The target is ClpS, the ATP-dependent Clp protease adapter protein from Rhodobacterales: MALPLGNTRSMLSNVTLMADRKDNDDNDVGVALDVKPKTKRPPLYKVMILNDDFTPMEFVVMVLERFFGMSHAQSFELMLTVHKKGLAVVGVYSHEIAETKVAQVMDFAQRHQHPLQCTMEKE

The starting binder is a 64-residue minibinder: NKRRLRRRLEYLKKFFKEGSSWLERYIKDPSMPREERKQFRRIMKKFTKEFYEEKKELKKELKQ

Predicted starting complex, target first:
């Protein structure tokens, strides 16, 4: 019998539990004692675009549309945030995906000879 | 430092000129869906307001 631990703190944990955990270790009285699984949600990382005085606006919009799936209007509004605040968060991802996004943007900017900077930090 | 403030003011003017010109192309594009043109008009209003507020603050700092 599957133990419905009810771990609703993380969608990733819920999916994993549904796929892998059909355990029947539920004690009726001890349900509260089983609710402290030591599973942690993986940390998430913010990916950010930094302001600079040289990268063309059209290029920044293209980056946001191509790599972050933004509409043209969303991309423009985020670009205005970058100007005003010095940086803006363009997405929040797992560590591996965030690293991939940063690498994609940095490689794309370098190939087009723009100094655009993209970075990540733990959320 | 007034030199840094003057450079920031000139950058701000260039940024606004380029951005507003770009937004106008989208606002005036007849092939643009109506809802997107409305969104670009809202962005233009916000952009213009923030530009003049920031310009005013930089000029105030330059006079100090």
């Amino acid at each position: 019998m599957a133990l419905p631990l009810g771990n609703t703190r993380s969608m990733l944990s819920n999916v994993t539990l549904m796929a892998d955990r059909k355990d029947n270790d539920d004690n009726d009285v001890g349900v509260a004692l089983d609710v402290k699984p030591k599973t942690k949600r993986p940390p998430l990382y913010k990916v950010m675009i930094l302001n600079d005085d040289f990268t063309p606006m059209e290029f920044v919009v293209m980056v946001l549309e191509r790599f972050f799936g933004m509409s043209h209007a969303q991309s423009f509004e985020l670009m205005l945030t970058v100007h005003k605040k010095g940086l803006a968060v363009v997405g929040v991802y797992s560590h591996e995906i965030a690293e991939t996004k940063v690498a994609q943007v940095m490689d794309f900017a370098q190939r087009h000879q723009h100094p655009l900077q993209c970075t990540m930090e733990k959320e | 430092n007034k030199r840094r403030l003057r450079r920031r003011l000139e950058y701000l003017k260039k940024f606004f000129k380029e951005g507003s010109s770009w937004l106008e192309r989208y606002i005036k594009d007849p092939s643009m869906p109506r809802e997107e043109r409305k969104q670009f008009r809202r962005i233009m209003k916000k952009f213009t307001k923030e530009f003049y507020e920031e310009k005013k603050e930089l000029k105030k700092e330059l006079k100090q």

The site is mostly helical. Target residues M57, V61, F76 and L80 form a nonpolar surface, with D53, E58, H72, E77, H83 and K84 around it. The binder's first helix presents Y11, F15, E18, W22, L23 and Y26. Its second helix lays F40, I43 and F47 along the target from H72 to L80, and pairs E50 with target K84. All structures and binding effects here are computed rather than measured, and may be mistaken.

The Y11→Q substitution is predicted to leave affinity about where it is. In the binder's first helix, Y11 rests against target D53 and H83. Glutamine gives up that packing and forms a hydrogen bond to D53, so one kind of contact may compensate for the other. The starting design remains the running best.

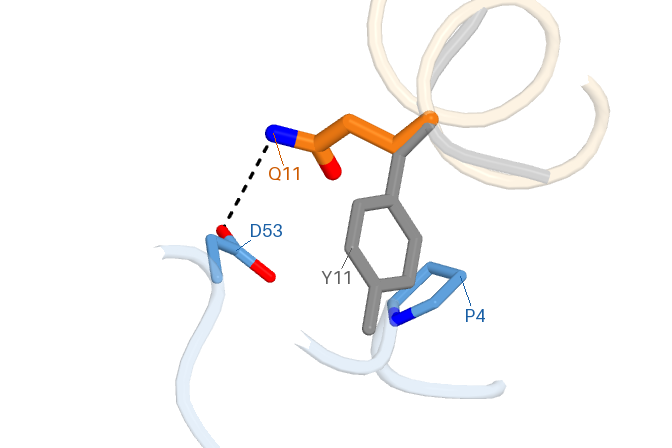
Y11→Q beside target P4 and D53, with the old binder overlaid on the new pose, the old side chain in gray, the new one in orange and target residues in blue. The close-ups each come from a single predicted structure, whose polar contacts are dashed; the description keeps to bonds found in a majority of the models.

The takeaway for F15→H is that modelled binding deteriorates. Binder F15, one turn along from Y11, sits against target M57, L80 and H83, whereas the histidine variant cannot be placed reliably. A smaller, more polar ring probably suits methionine and leucine less well, though there are no dependable new contacts to confirm it. F15 stays.

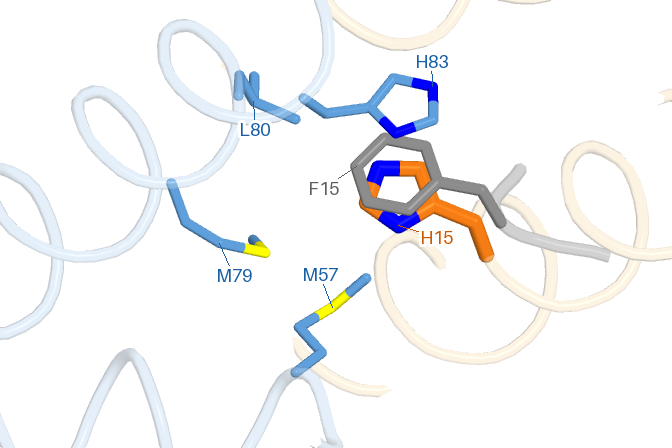
F15→H with target M57, M79, L80 and H83.

With W22→Y, the binder is expected to bind more tightly. The first-helix tryptophan lies against target E58, V61 and F76. Tyrosine keeps those partners and also reaches target H72, both packing against it and forming a hydrogen bond. The likely advantage is a ring that still covers the nonpolar surface while offering a hydroxyl to the histidine. This design becomes the running best.

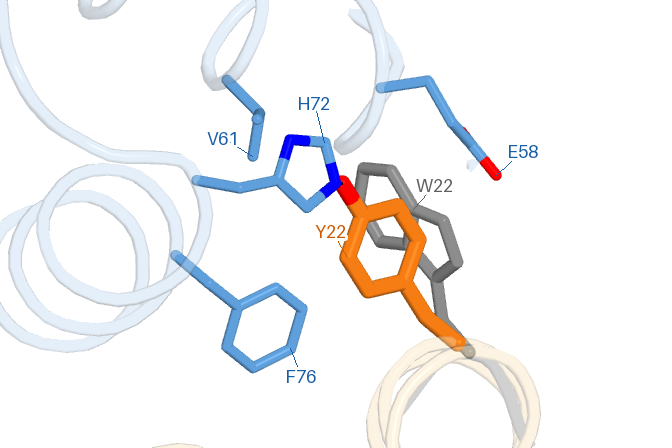
W22→Y with target E58, V61, H72 and F76, the old binder overlaid on the new pose.

The E36→Q variant, set against the running best, is a weaker binder in the prediction. From the binder's second helix, E36 forms hydrogen bonds to the backbone of target H72 and A73, while glutamine holds no lasting contact. Those target residues begin a helix, where exposed backbone NH groups favor a negative partner. A neutral amide may be a poor replacement despite its similar shape, and E36 is kept.

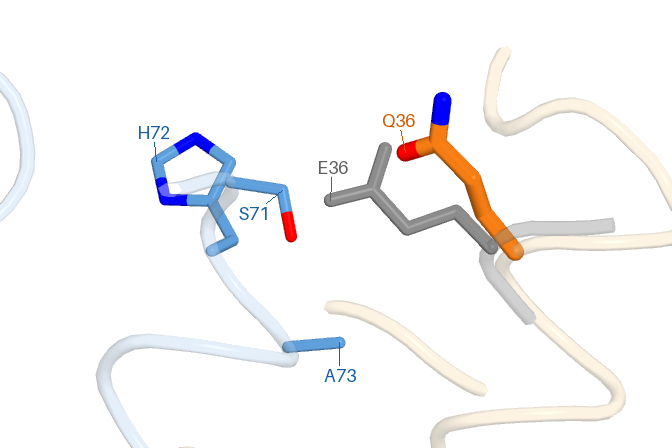
E36→Q with target S71, H72 and A73.

Carrying E36→S, the binder is predicted to be impaired relative to the running best. Serine also loses the bonds to the target backbone, and binder Y22 stops packing against target H72. Serine is short as well as neutral, so both replacements fit the idea that this position needs a carboxylate within reach of the helix end. The substitution is dropped.

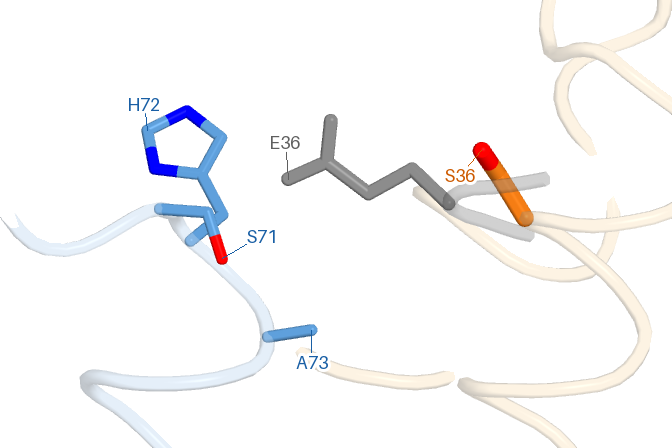
E36→S with target S71, H72 and A73.

Following K46→L, computed binding is reduced. K46, in the binder's second helix, only grazes target E77. Leucine finds no stable partner, and the packing of binder Y22 against target H72 is again lost. So light a contact explains little by itself, but a positive charge near E77 may help even at some distance. K46 is retained.

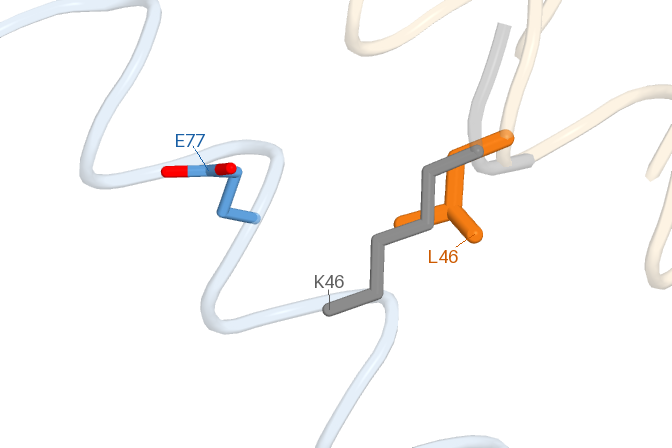
K46→L with target E77.

The E18→Y substitution leaves predicted affinity about the same. In the binder's first helix, E18 leans on target M57. Tyrosine extends this to target L3 and E58, with a hydrogen bond to E58, while binder Y11 gains bonds to the backbone of target P4 and L5 and contact with N7. However, binder Y22 loses its packing against target E58 and H72, along with its hydrogen bond to H72. The gains and losses appear to cancel, and the running best keeps E18.

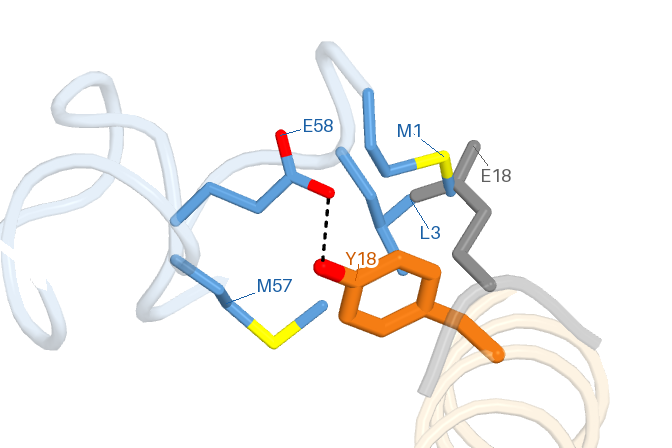
E18→Y with target M1, L3, M57 and E58.

For F15→I, the takeaway is that predicted binding deteriorates sharply. In the running best, binder F15 nestles among target L3, M57, M79, L80 and H83, of which isoleucine retains only M57 and H83. Binder Y11 gains a hydrogen bond to target N51, but binder Y22 no longer packs against target H72. Nonpolar character alone seems insufficient, since a short, branched side chain cannot span the surface that the phenyl ring covers. F15 stays.

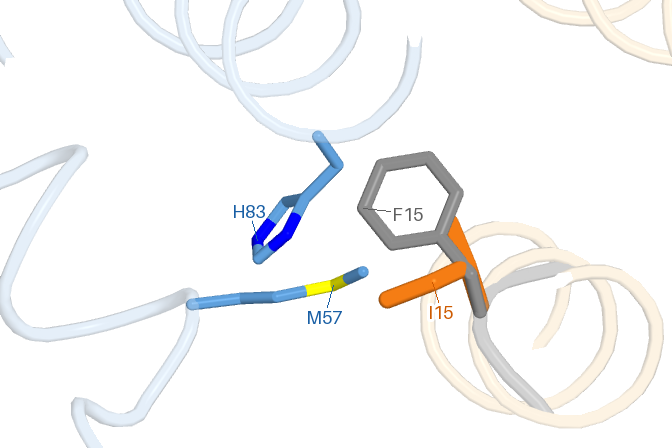
F15→I with target M57 and H83, the old binder overlaid on the new pose.

With G19→N, tighter binding is expected. This glycine lies between F15 and Y22 on the binder's first helix and, lacking a side chain, scarcely meets target M57 and F76. Asparagine settles against both and reaches target L80. Filling that space apparently outweighs the packing lost between binder E18 and target M57, and between binder Y22 and target E58 and H72. N19 joins Y22 in the running best.

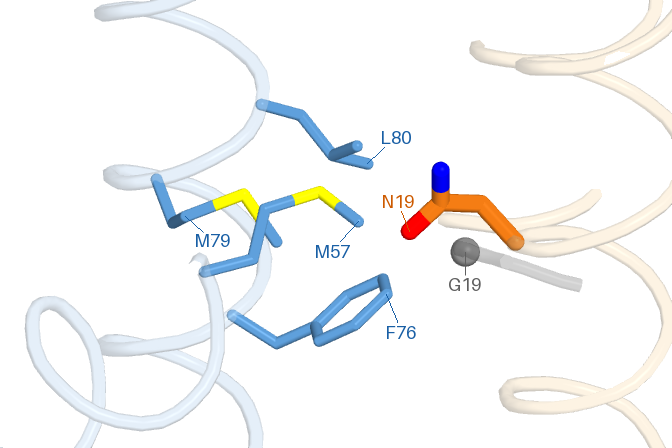
G19→N with target M57, F76, M79 and L80.

The E50→Y variant is modelled as a far weaker binder than the running best. E50, on the binder's second helix, lies against target K84 and forms a salt bridge with it. Tyrosine removes the negative charge and adds bulk, and the variant has no trustworthy placement. Loss of the charge pair is a plausible cause, so E50 is worth noting even though it lies outside the nonpolar patch. The running best is unchanged.

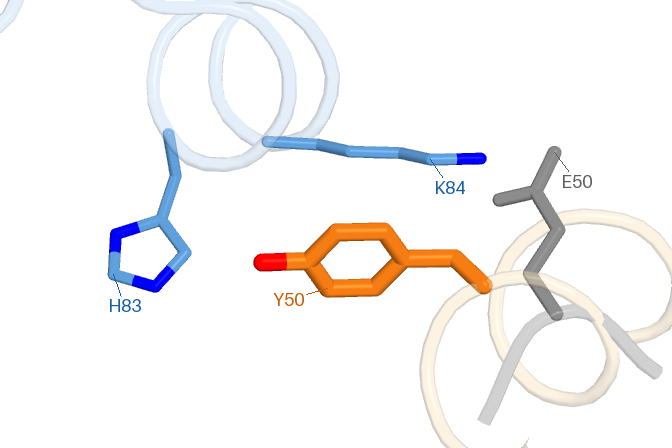
E50→Y with target H83 and K84.

Carrying F15→S and N19→S together, the binder is greatly impaired in predicted binding. The original first-helix pair covers target M57, F76, L80 and H83, while the serines merely brush L80, H83 and K84. The binder shifts: its Y11 and E18 form hydrogen bonds with target H83 and its Y22 moves onto target M57, but its Y22 and Y26 lose their bonds to target H72. Small polar side chains probably leave the nonpolar patch poorly covered, though this design cannot apportion the loss between them. Neither is carried forward.

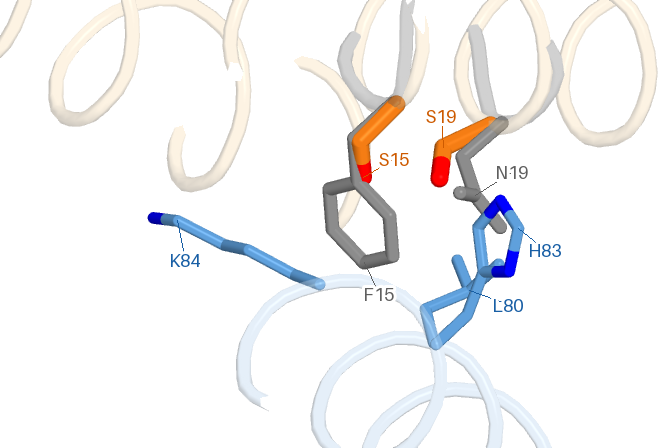
F15→S and N19→S with target L80, H83 and K84, the old binder overlaid on the new pose.

Following E36→Q, now in a binder that contains N19, computed binding is greatly reduced. Binder E36 bonds to the backbone of target H72 and A73 and also rests on A73, and glutamine sustains none of this. Binder Q39 picks up contact with A73, while binder F15 loses target M57. The result strengthens the inference that the start of this target helix favors a negative charge. E36 remains.

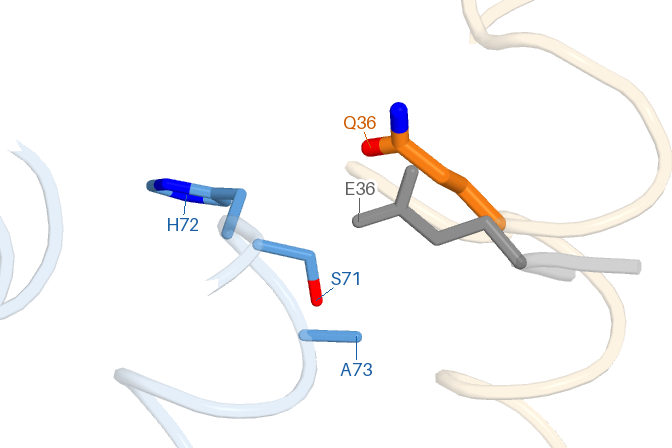
E36→Q with target S71, H72 and A73.

The N19→S substitution alone severely compromises predicted affinity. Where binder N19 fits against target M57, F76 and L80, serine only skims them, and binder F15 also loses M57. Serine at this position is therefore costly even with F15 present. Taken with the glycine result, this suggests that the side chain must be large enough to bridge the gap. N19 is kept.

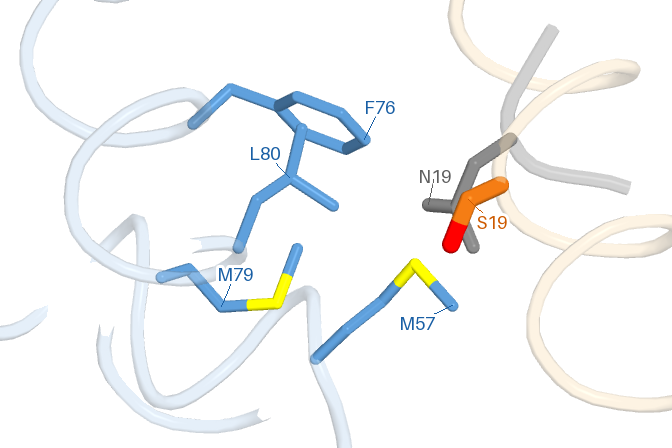
N19→S with target M57, F76, M79 and L80.

The takeaway for E50→R is a steep decline in modelled binding. The binder glutamate that pairs with target K84 becomes a positive residue, and the variant's position on the target is uncertain. Repulsion from the lysine may contribute, but the explanation common to arginine and tyrosine is the missing salt bridge. E50 stays.

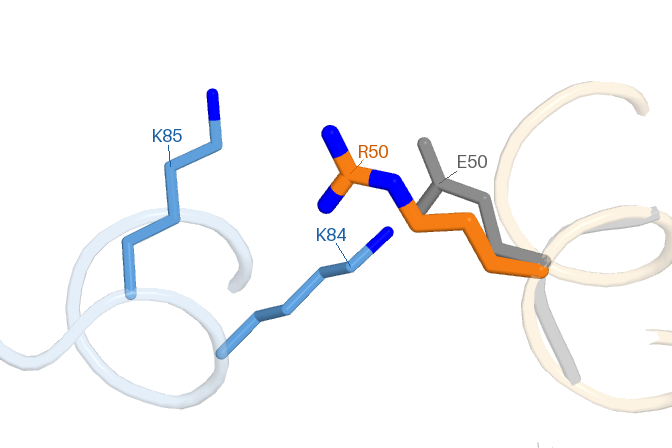
E50→R with target K84 and K85, the variant overlaid on the earlier design's pose.

With E18→Y, this time alongside N19, the binder is expected to bind more tightly. Binder E18 has no persistent target contact in the running best. Tyrosine lies against target L3 and M57 and forms a hydrogen bond to target E58, with no contacts lost elsewhere. Earlier, the same substitution came at the expense of binder Y22, which may explain why it makes a difference only now. Y18 enters the running best.

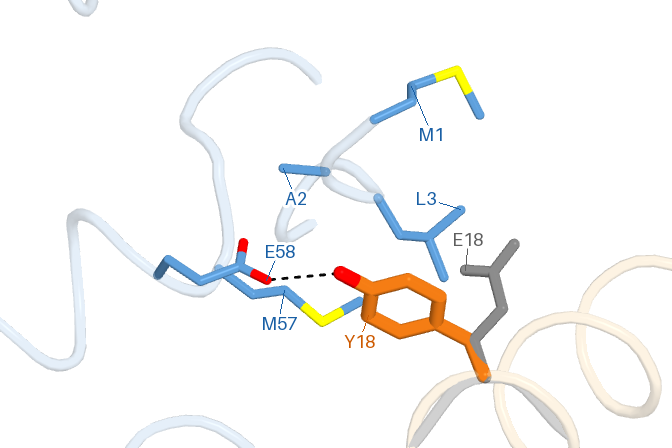
E18→Y with target M1, A2, L3, M57 and E58, the old binder overlaid on the new pose.

The variant with Y26→Q and M32→E, set against the running best, is predicted to be a stronger binder. In the binder's first helix, Y26 packs against and hydrogen bonds to target H72, which glutamine hardly reaches. In the binder's loop, M32 has no regular target partner, and glutamate just grazes H72. Binder E36 gains a hydrogen bond to target S71 while losing its bond to the H72 backbone and its packing on A73, and binder F40 gains target F76. The direct contacts do not explain the improvement. A resettling of the second helix might, but neither substitution can be credited alone. Both are carried forward.

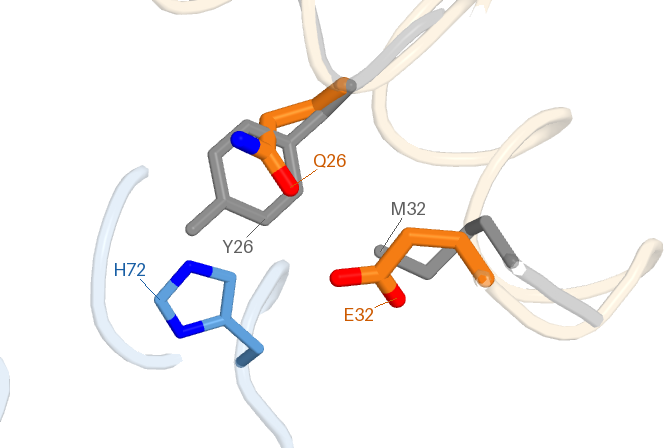
Y26→Q and M32→E with target H72.

The best design overall combines E18→Y, G19→N, W22→Y, Y26→Q and M32→E. Its interface is modelled with confidence, and it is predicted to bind far better than the start: NKRRLRRRLEYLKKFFKYNSSYLERQIKDPSEPREERKQFRRIMKKFTKEFYEEKKELKKELKQ

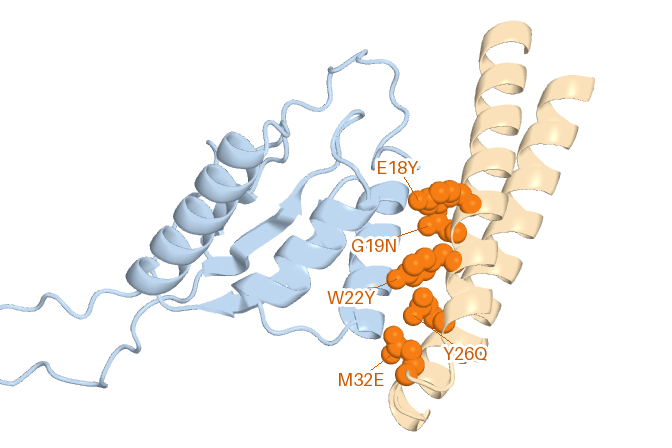
The whole final complex, with the target in pale blue, the binder in pale orange and the side chains that differ from the start as orange spheres.

The predictions favor a binder whose first helix fully covers target M57, F76 and L80. Binder position 15 does best with phenylalanine among the residues tried, and position 19 with the reach of asparagine. Tyrosines suit the edges, where a ring can pack while its hydroxyl finds a polar partner: binder Y22 with target F76 and H72, and binder Y18 with target L3, M57 and E58, a benefit seen only once N19 is present. Binder position 11 tolerates glutamine in the starting design, and Q26 and E32 are supported only as a pair. Binder L23, F40, I43 and F47 supply further nonpolar packing, although they are not varied.

On the second helix, the predictions favor complementary charge: glutamate at binder position 36 for the start of the target helix at S71 to A73, lysine at 46 near target E77, and glutamate at 50 beside target K84. In the final model, K46 forms a salt bridge with E77, while E50 simply rests against K84. The changes to avoid are histidine or isoleucine at binder position 15, a very small residue at 19, and removal or reversal of those second-helix charges, even where their contact with the target looks slight.